Student: The target is a phage-derived Gp49-like protein from Streptosporangiales: MRQELYDIELEPAVEAWLDTLSDRDHAAVEAAVERLAEFGDRMPYGHARDLGDGLWELRFDISRHSVRLTYWLAEGRRAVLLTAFYKTRDRQPRDVERARKVMAECMAGGLEHGAAHRLYEGRG

The starting binder is a nanobody, numbered sequentially rather than by an antibody scheme: EVQLVESGGGLVQPGRSLTLSCAASGFTVSSYFMGWYRQAPGKQRELVAAIWVSVLLYADSVKGRFTISRDNAKNSIYLQMNSLRPEDTALYYCAAKPPNSDYRYWGQGTQVTVSS

Modelled complex:
């Protein structure tokens, strides 16, 4: 049975990162994000990695970079994109720690986030 | 049934300390996102401090003065408030959020008044 798509929500840092990308690189991100919207909690292992405690990362390449987009699956079939970083080493624990803090801030609903997250609609 | 009961509020002089307590029932505090929020008259409710797994959050206005903690044996969270200022005057609420739900449970609040 076909499932409804997940809504993709953006933290400000991810929104800002997307704005830095060329159209070609943004199209690659769209493909990865559309896969997340389609599969949600059923993402194939190679496309996403469980970082524990509800934190996940999407894994894909743009141009010459290996990208990690961290996310959290919130209630109501929403996937919140938390942080983006480029994979340059086998272990990048500070990037994961930053993502965990952003996730906690989302759960807090505090003034640091102000308005509701923006929905990802792509460039086209 | 989820319940949150705050205690420890009161009237204190500036520069003094208070400890707030929130006793939880109906769930295990270590399994939920737990936070302290406050609301002063005429202002919006704001986050003061939160604890989730190993992550601690603090509002900038309270960093270095307030400390959140969790006691799993007593199923409670606490807020140690040091160096209190008149602008800390507010109704303080304990809140709990299940990790897989947007719903948030609230206590009834405990009043903290910092005045000469």
């Amino acid at each position: 049975m076909r499932q409804e798509l997940y809504d993709i929500e953006l933290e400000p840092a991810v929104e800002a990162w997307l704005d830095t990308l060329s159209d070609r690189d943004h199209a690659a991100v769209e493909a990865a994000v559309e896969r997340l919207a389609e599969f949600g909690d059923r993402m194939p292992y190679g496309h996403a990695r469980d970082l524990g405690d509800g934190l996940w990362e999407l894994r894909f390449d743009i141009s010459r970079h290996s990208v990690r987009l961290t996310y959290w699956l919130a209630e109501g079939r929403r996937a919140v994109l938390l942080t983006a970083f480029y994979k340059t080493r086998d272990r990048q624990p500070r990037d994961v720690e930053r993502a965990r803090k952003v996730m906690a801030e989302c759960m807090a609903g505090g003034l640091e986030h102000g308005a509701a997250h923006r929905l990802y609609e792509g460039r086209g | 049934e989820v319940q949150l009961v705050e205690s420890g509020g009161g009237l204190v002089q500036p520069g003094r300390s208070l400890t707030l307590s929130c006793a939880a029932s109906g769930f295990t505090v270590s399994s939920y996102f737990m936070g302290w929020y406050r609301q002063a008259p005429g202002k919006q409710r704001e986050l003061v401090a939160a604890i989730w797994v190993s992550v601690l959050l603090y509002a900038d206005s309270v960093k270095g003065r307030f400390t959140i903690s969790r006691d799993n044996a007593k199923n409670s969270i606490y807020l140690q408030m040091n160096s209190l200022r008149p602008e800390d005057t507010a109704l303080y609420y304990c809140a709990a959020k299940p990790p897989n739900s947007d719903y948030r449970y609230w206590g009834q609040g405990t009043q903290v008044t910092v005045s000469s």

Where does it sit?

Tutor: Against the target's helical stretch from Arg100 to Ala108, and nearby Asp53, Trp72, Glu75 and Arg78. All structures here, and all judgments of stronger, weaker or unchanged binding, are computed rather than measured. Each mutant alters the working design, meaning the best nanobody so far, and is compared with it.

Student: Phe33 rests on target Ala104, Met107 and Ala108, while Ser101 hydrogen-bonds to target Glu75. Does p.Phe33Tyr with p.Ser101Arg improve complementarity?

Tutor: No, predicted binding worsens greatly, and no reliable pose emerges. Burying a hydroxyl or accommodating arginine may be costly, but neither substitution can be singled out.

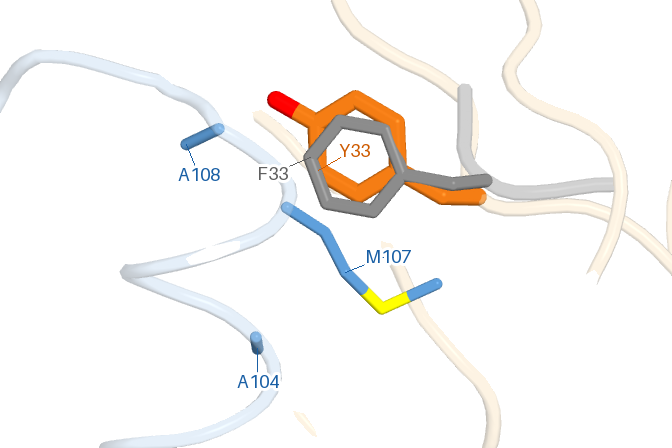
The p.Phe33Tyr substitution, old side chain gray and new orange, with target Ala104, Met107 and Ala108 in blue. The close-ups each come from a single predicted structure, whose polar contacts are dashed; the text goes by what most predictions agree on, which may be fewer bonds.

Student: Asp102 forms a salt bridge with target Arg78 and a backbone hydrogen bond to target Glu75, whose like charge lies close. Any binding penalty from p.Asp102Glu?

Tutor: None predicted, and no bonus either. Glutamate keeps both bonds and avoids the close like charge, so either acid seems to serve. Asp102 stays.

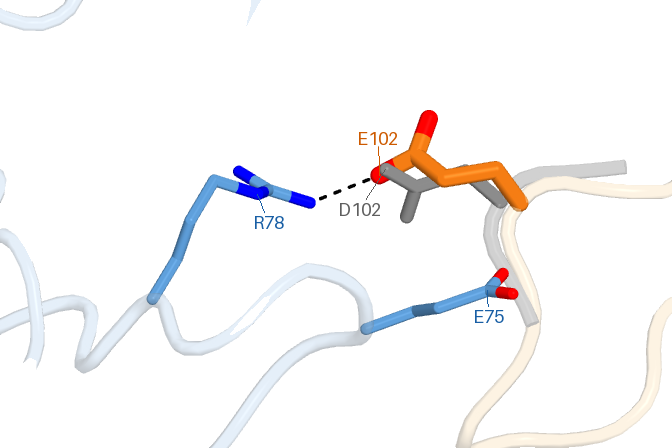
The p.Asp102Glu substitution with target Glu75 and Arg78.

Student: Does replacing that same salt-bridging aspartate through p.Asp102Tyr compromise recognition?

Tutor: Yes, modelled recognition suffers severely, leaving no dependable pose. A bulky, neutral ring probably cannot replace an acid beside target Arg78.

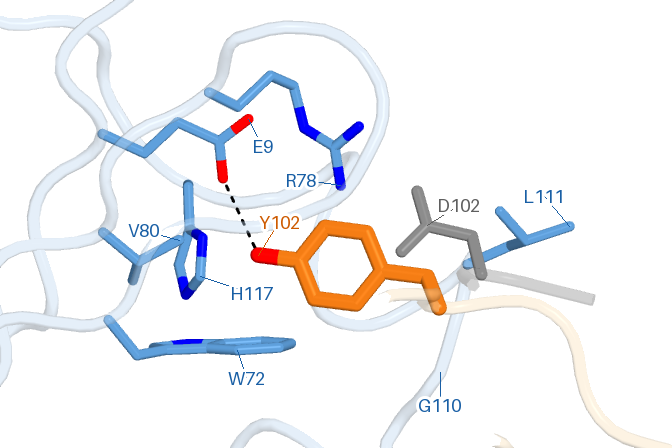
The p.Asp102Tyr substitution amid target residues including Trp72, Arg78 and Leu111.

Student: Back to Phe33, on the target's alanines and Met107. Does p.Phe33Ile improve the fit?

Tutor: No, computed binding is far worse, and the nanobody's placement becomes uncertain. Isoleucine is still hydrophobic, so the trouble may be its shape, which branches next to the backbone.

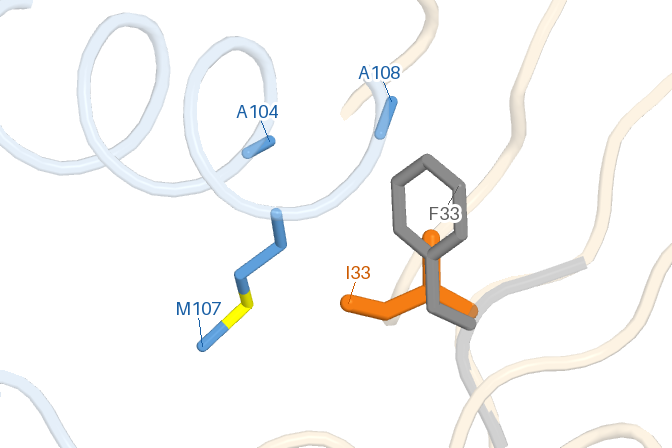
The p.Phe33Ile substitution with target Ala104, Met107 and Ala108.

Student: Val53 touches target Asp53, and Asp102 pairs with target Arg78. Any penalty from p.Val53Ala with p.Asp102Phe?

Tutor: Yes, a predicted penalty, with no trustworthy pose to inspect. Losing the acid is a plausible cause, though trimming the valine could contribute.

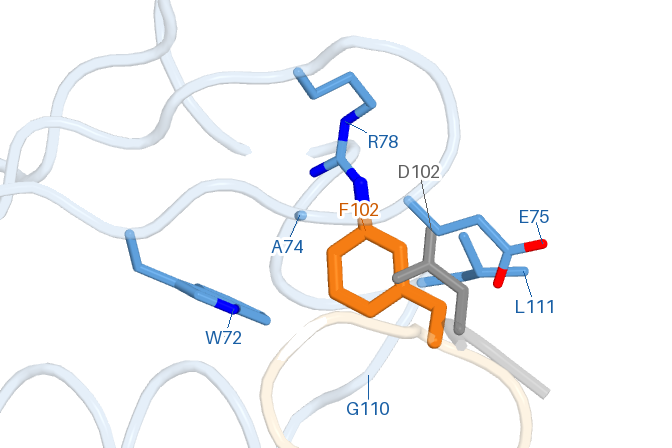
The p.Asp102Phe substitution amid target residues including Trp72, Glu75 and Arg78.

Student: Asn100, in the CDR3 loop, only grazes target Glu75. Does p.Asn100Gly compromise recognition?

Tutor: Yes, recognition is expected to weaken, although glycine gains a backbone-to-backbone hydrogen bond with that glutamate. The contacts don't explain the loss; perhaps a more flexible loop costs more to hold in place.

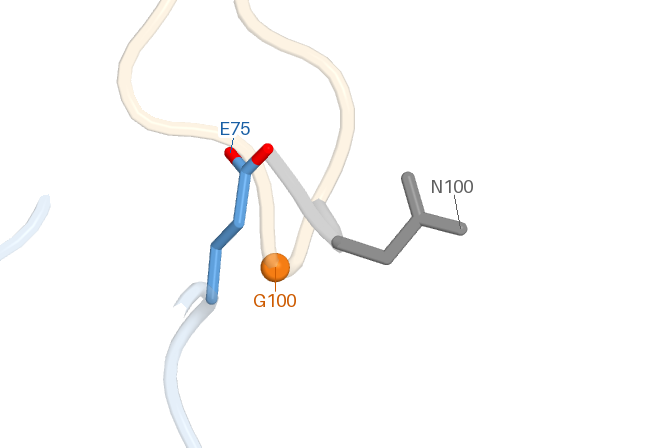
The p.Asn100Gly substitution with target Glu75.

Student: Phe33 still covers target Ala104, Met107 and Ala108. Does p.Phe33Leu improve complementarity?

Tutor: No, predicted binding is about the same, so Phe33 stays. Leucine covers the same patch, and binder Pro99 gains a backbone hydrogen bond to target Trp72. Branching farther from the backbone may let leucine fit where isoleucine struggles.

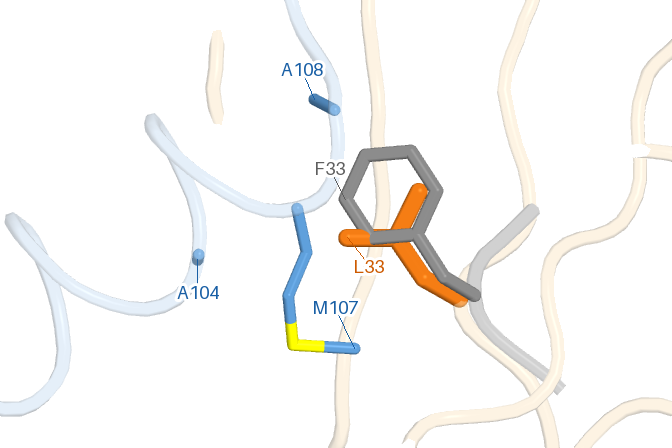
The p.Phe33Leu substitution with target Ala104, Met107 and Ala108.

Student: Leu57 lies against target Lys101, Ala104 and Glu105. Is there a cost to p.Leu57Arg?

Tutor: Yes, a large computed cost, and no convincing pose. Arginine could in principle pair with the glutamate, but this spot probably prefers nonpolar packing against the alanine and the carbon stems of its charged neighbours.

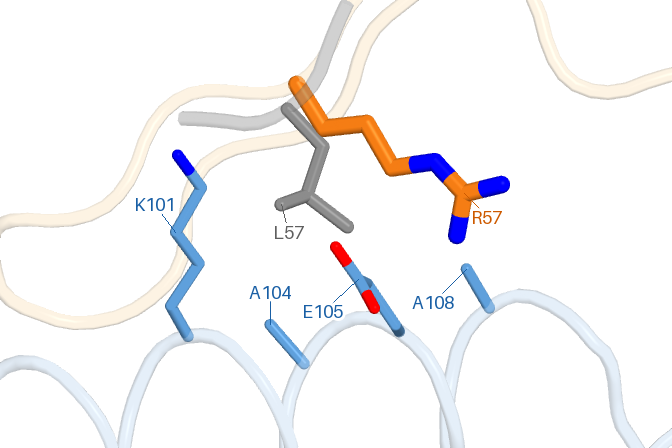
The p.Leu57Arg substitution with target Lys101, Ala104, Glu105 and Ala108.

Student: Pro98 makes no lasting contact with the target. Does p.Pro98Ser compromise recognition?

Tutor: No, predicted recognition improves greatly, and this becomes the working design. Serine has no consistent contact either, but neighbouring Pro99 gains the backbone hydrogen bond to target Trp72. That bond also appears with p.Phe33Leu without benefit, so it is an incomplete explanation. Removing proline's constraint may let CDR3 settle more favorably.

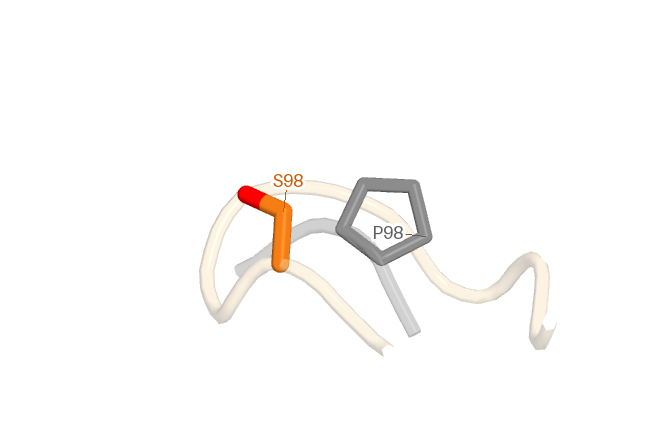
The p.Pro98Ser substitution, with no target residue near enough to draw.

Student: Now Asn100 and Ser101 both just brush target Glu75. Does p.Asn100His with p.Ser101Tyr improve the fit?

Tutor: No, modelled binding drops sharply. His100 remains at the fringe, while Tyr101 lies against the glutamate. Those contacts don't account for the drop, and either substitution could be responsible.

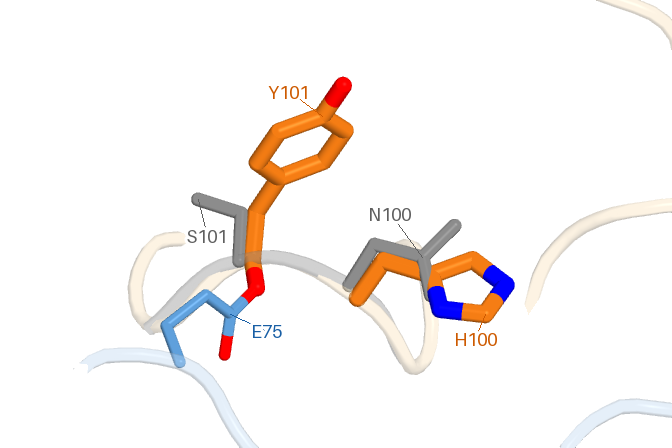
The p.Asn100His and p.Ser101Tyr substitutions with target Glu75.

Student: Leu57 sits on the target helix, and Pro99's backbone bonds to target Trp72. Any penalty from p.Leu57Tyr with p.Pro99Phe?

Tutor: Yes, a heavy one is predicted. Phe99 keeps the bond and adds packing on target Asp53, Gly54 and Met103, but Tyr57 loses steady contact. The lost helix packing may outweigh the gain, though the effects aren't separated.

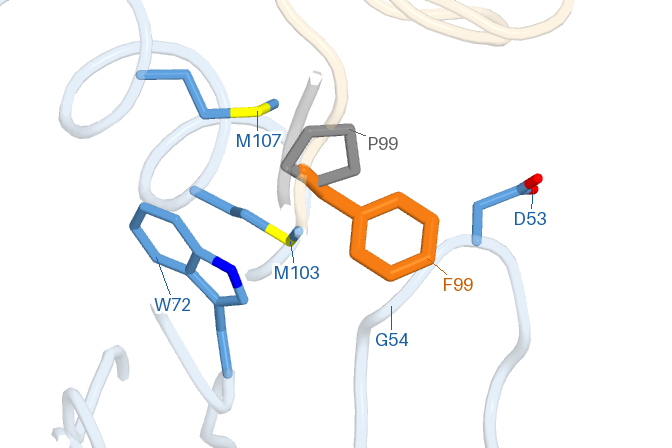
The p.Pro99Phe substitution with target Asp53, Gly54, Trp72, Met103 and Met107.

Student: Asp102 still engages target Arg78 and Glu75. Does p.Asp102Ala compromise recognition?

Tutor: Yes, computed recognition weakens. Alanine touches target Glu75, and binder Lys97 gains a salt bridge to that residue, but the bridge to target Arg78 disappears. Since even a small neutral replacement loses ground, the charge itself probably matters.

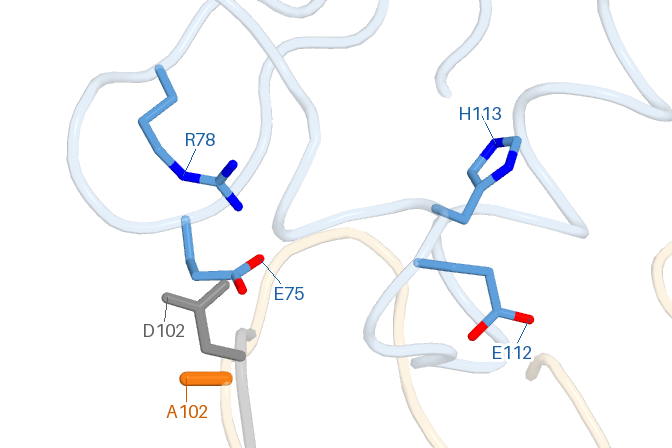
The p.Asp102Ala substitution with target Glu75, Arg78, Glu112 and His113.

Student: Val55 nestles among target Arg100, Lys101 and Ala104. Does p.Val55Leu improve complementarity?

Tutor: No, predicted binding is much worse. Leucine keeps only the lysine contact. The longer side chain apparently cannot tuck against the helix as valine does.

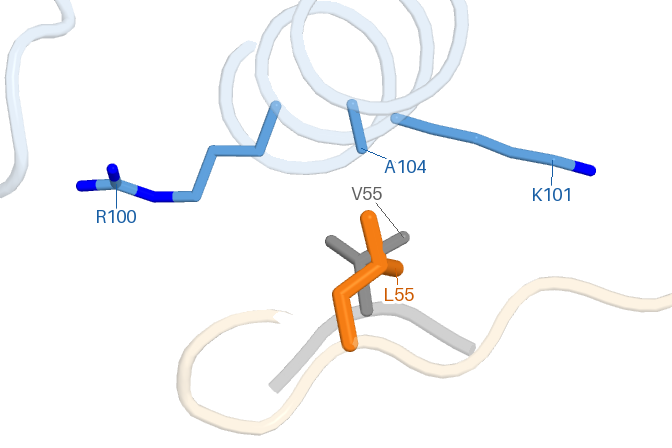
The p.Val55Leu substitution with target Arg100, Lys101 and Ala104.

Student: Trp52 spans target Asp53, Ala104 and Met107. Does p.Trp52Val carry a penalty?

Tutor: Yes, a steep one in the predictions, with no well-defined pose. Valine is probably too small to reach from the target's loop to its helix as the broad indole ring does.

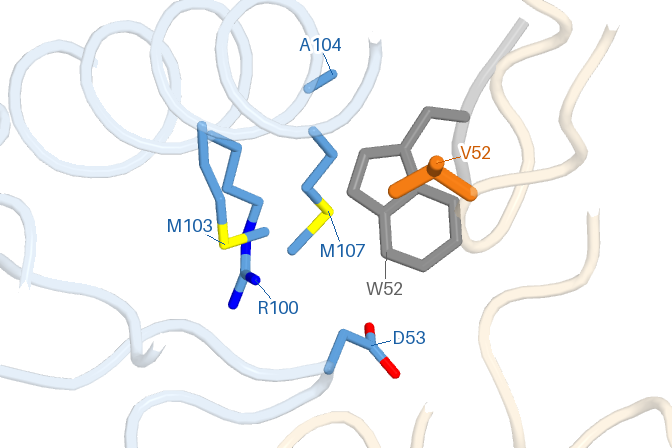
The p.Trp52Val substitution amid target residues including Asp53, Ala104 and Met107.

Student: Lys97 leans on target Met107, and binder Arg104 hydrogen-bonds to that methionine's backbone. Does p.Lys97Arg with p.Arg104Phe compromise recognition?

Tutor: No, modelled recognition improves, and both join Ser98 in the working design. Arg97 contacts target Trp72 and Met107 and takes over the bond to the methionine's backbone. Phe104 only skims target Met107, Ala108 and Gly110. Arginine's flat, hydrogen-donating tip plausibly suits this spot, but the credit belongs to the pair.

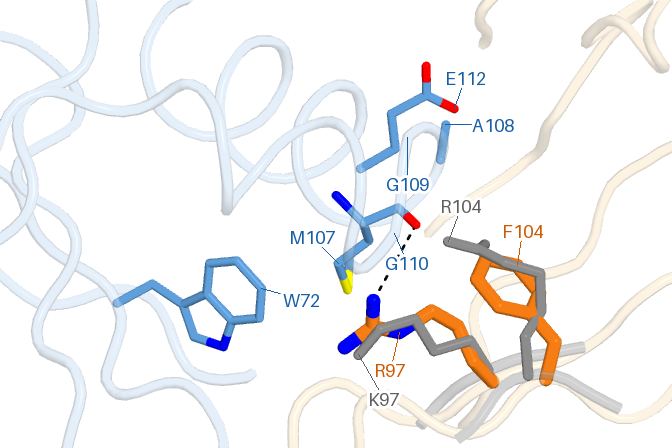
The p.Lys97Arg and p.Arg104Phe substitutions amid target residues including Trp72, Met107, Ala108 and Gly110.

Student: Phe33 now touches target Met107 and Ala108, and Pro99 still bonds to target Trp72. Does p.Phe33Leu with p.Pro99Ala improve the fit?

Tutor: No, expected binding is essentially unchanged, so neither is kept. Leu33 also reaches target Ala104, while Ala99 preserves the bond and touches target Met107. A bond made through the backbone presumably doesn't need proline's ring.

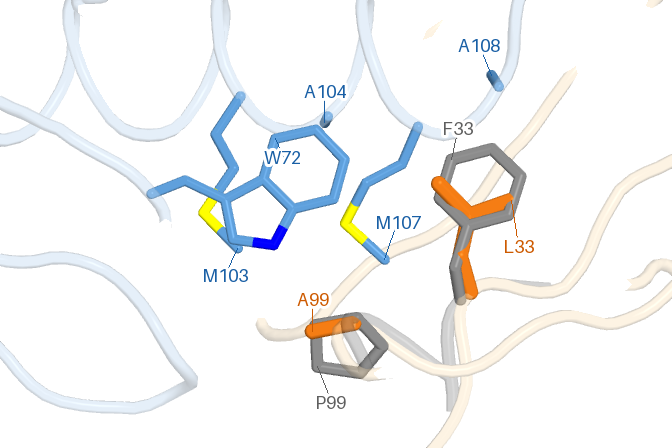
The p.Pro99Ala and p.Phe33Leu substitutions with target Trp72, Met103, Ala104, Met107 and Ala108.

Student: With Phe33 on the helix and Arg97 against target Trp72 and Met107, any penalty from p.Phe33Leu with p.Arg97Tyr?

Tutor: Yes, a large predicted penalty. Leu33 covers its usual patch, and Tyr97 keeps the packing but loses the hydrogen bond to target Met107. Binder Asp102 also loses its bond to target Glu75 and its contact with target Leu111. Because leucine is tolerated in other mutants, tyrosine is the likelier cause.

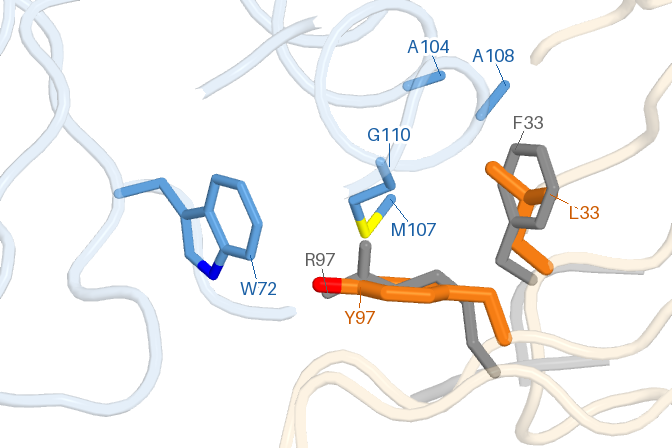
The p.Phe33Leu and p.Arg97Tyr substitutions with target Trp72, Ala104, Met107, Ala108 and Gly110.

Student: Leu57 meets target Lys101, Ala104 and Glu105, while Arg97 bonds to target Met107. Does p.Leu57His with p.Arg97Phe compromise recognition?

Tutor: Yes, computed recognition deteriorates badly, and no reliable pose remains. Histidine is more polar than leucine, and phenylalanine cannot donate arginine's hydrogen bond, so either or both may be responsible.

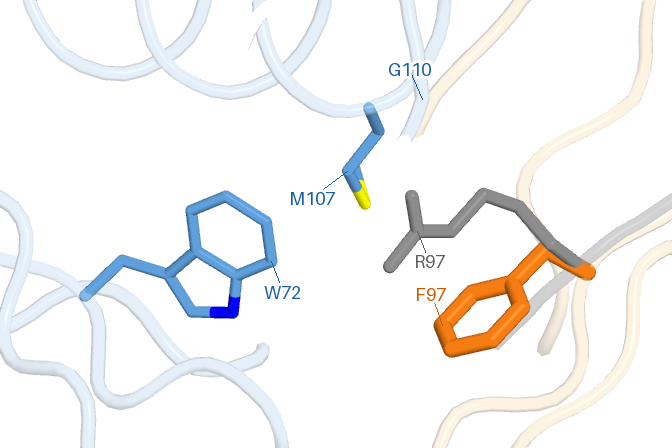
The p.Arg97Phe substitution laid onto the earlier design's pose, with target Trp72, Met107 and Gly110.

Student: Which design comes out best overall?

Tutor: The one carrying p.Pro98Ser, p.Lys97Arg and p.Arg104Phe. It is predicted to bind far better than the starting nanobody, with a confidently modelled interface.

Its sequence is: EVQLVESGGGLVQPGRSLTLSCAASGFTVSSYFMGWYRQAPGKQRELVAAIWVSVLLYADSVKGRFTISRDNAKNSIYLQMNSLRPEDTALYYCAARSPNSDYFYWGQGTQVTVSS

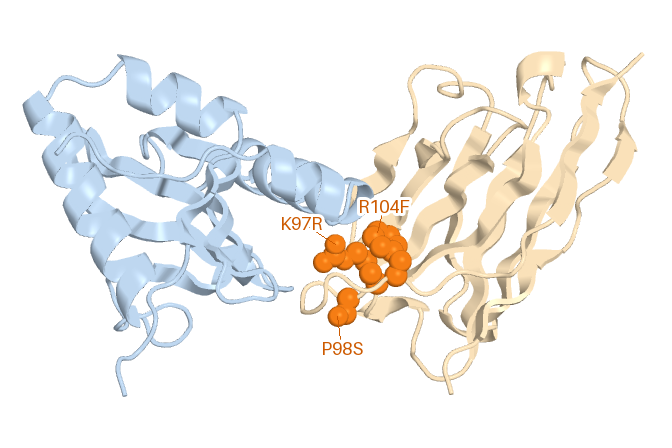
The whole final complex, target pale blue and binder pale orange, with side chains that differ from the start as orange spheres.

Student: So what does this target want from a binder?

Tutor: The predictions favor closely fitted hydrophobic side chains along the target helix around Ala104, Met107 and Ala108. On the binder, that means phenylalanine or leucine at 33, broad tryptophan at 52, compact valine at 55 and leucine at 57. Framework Tyr37 and Leu47 also contact target Ala108, though no mutant tests them.

In CDR3, they favor an acid at 102 facing target Arg78, serine over proline at 98, and a backbone at 99 that reaches target Trp72. Arginine at 97, introduced alongside Phe104, supplies both packing and a hydrogen bond to the backbone of target Met107.

They disfavor neutralizing 102, shrinking 52 to valine, lengthening 55 to leucine, and placing isoleucine at 33, arginine at 57 or glycine at 100. Aromatic rings at 57 or 97 also look unfavorable, although that evidence comes only from paired substitutions.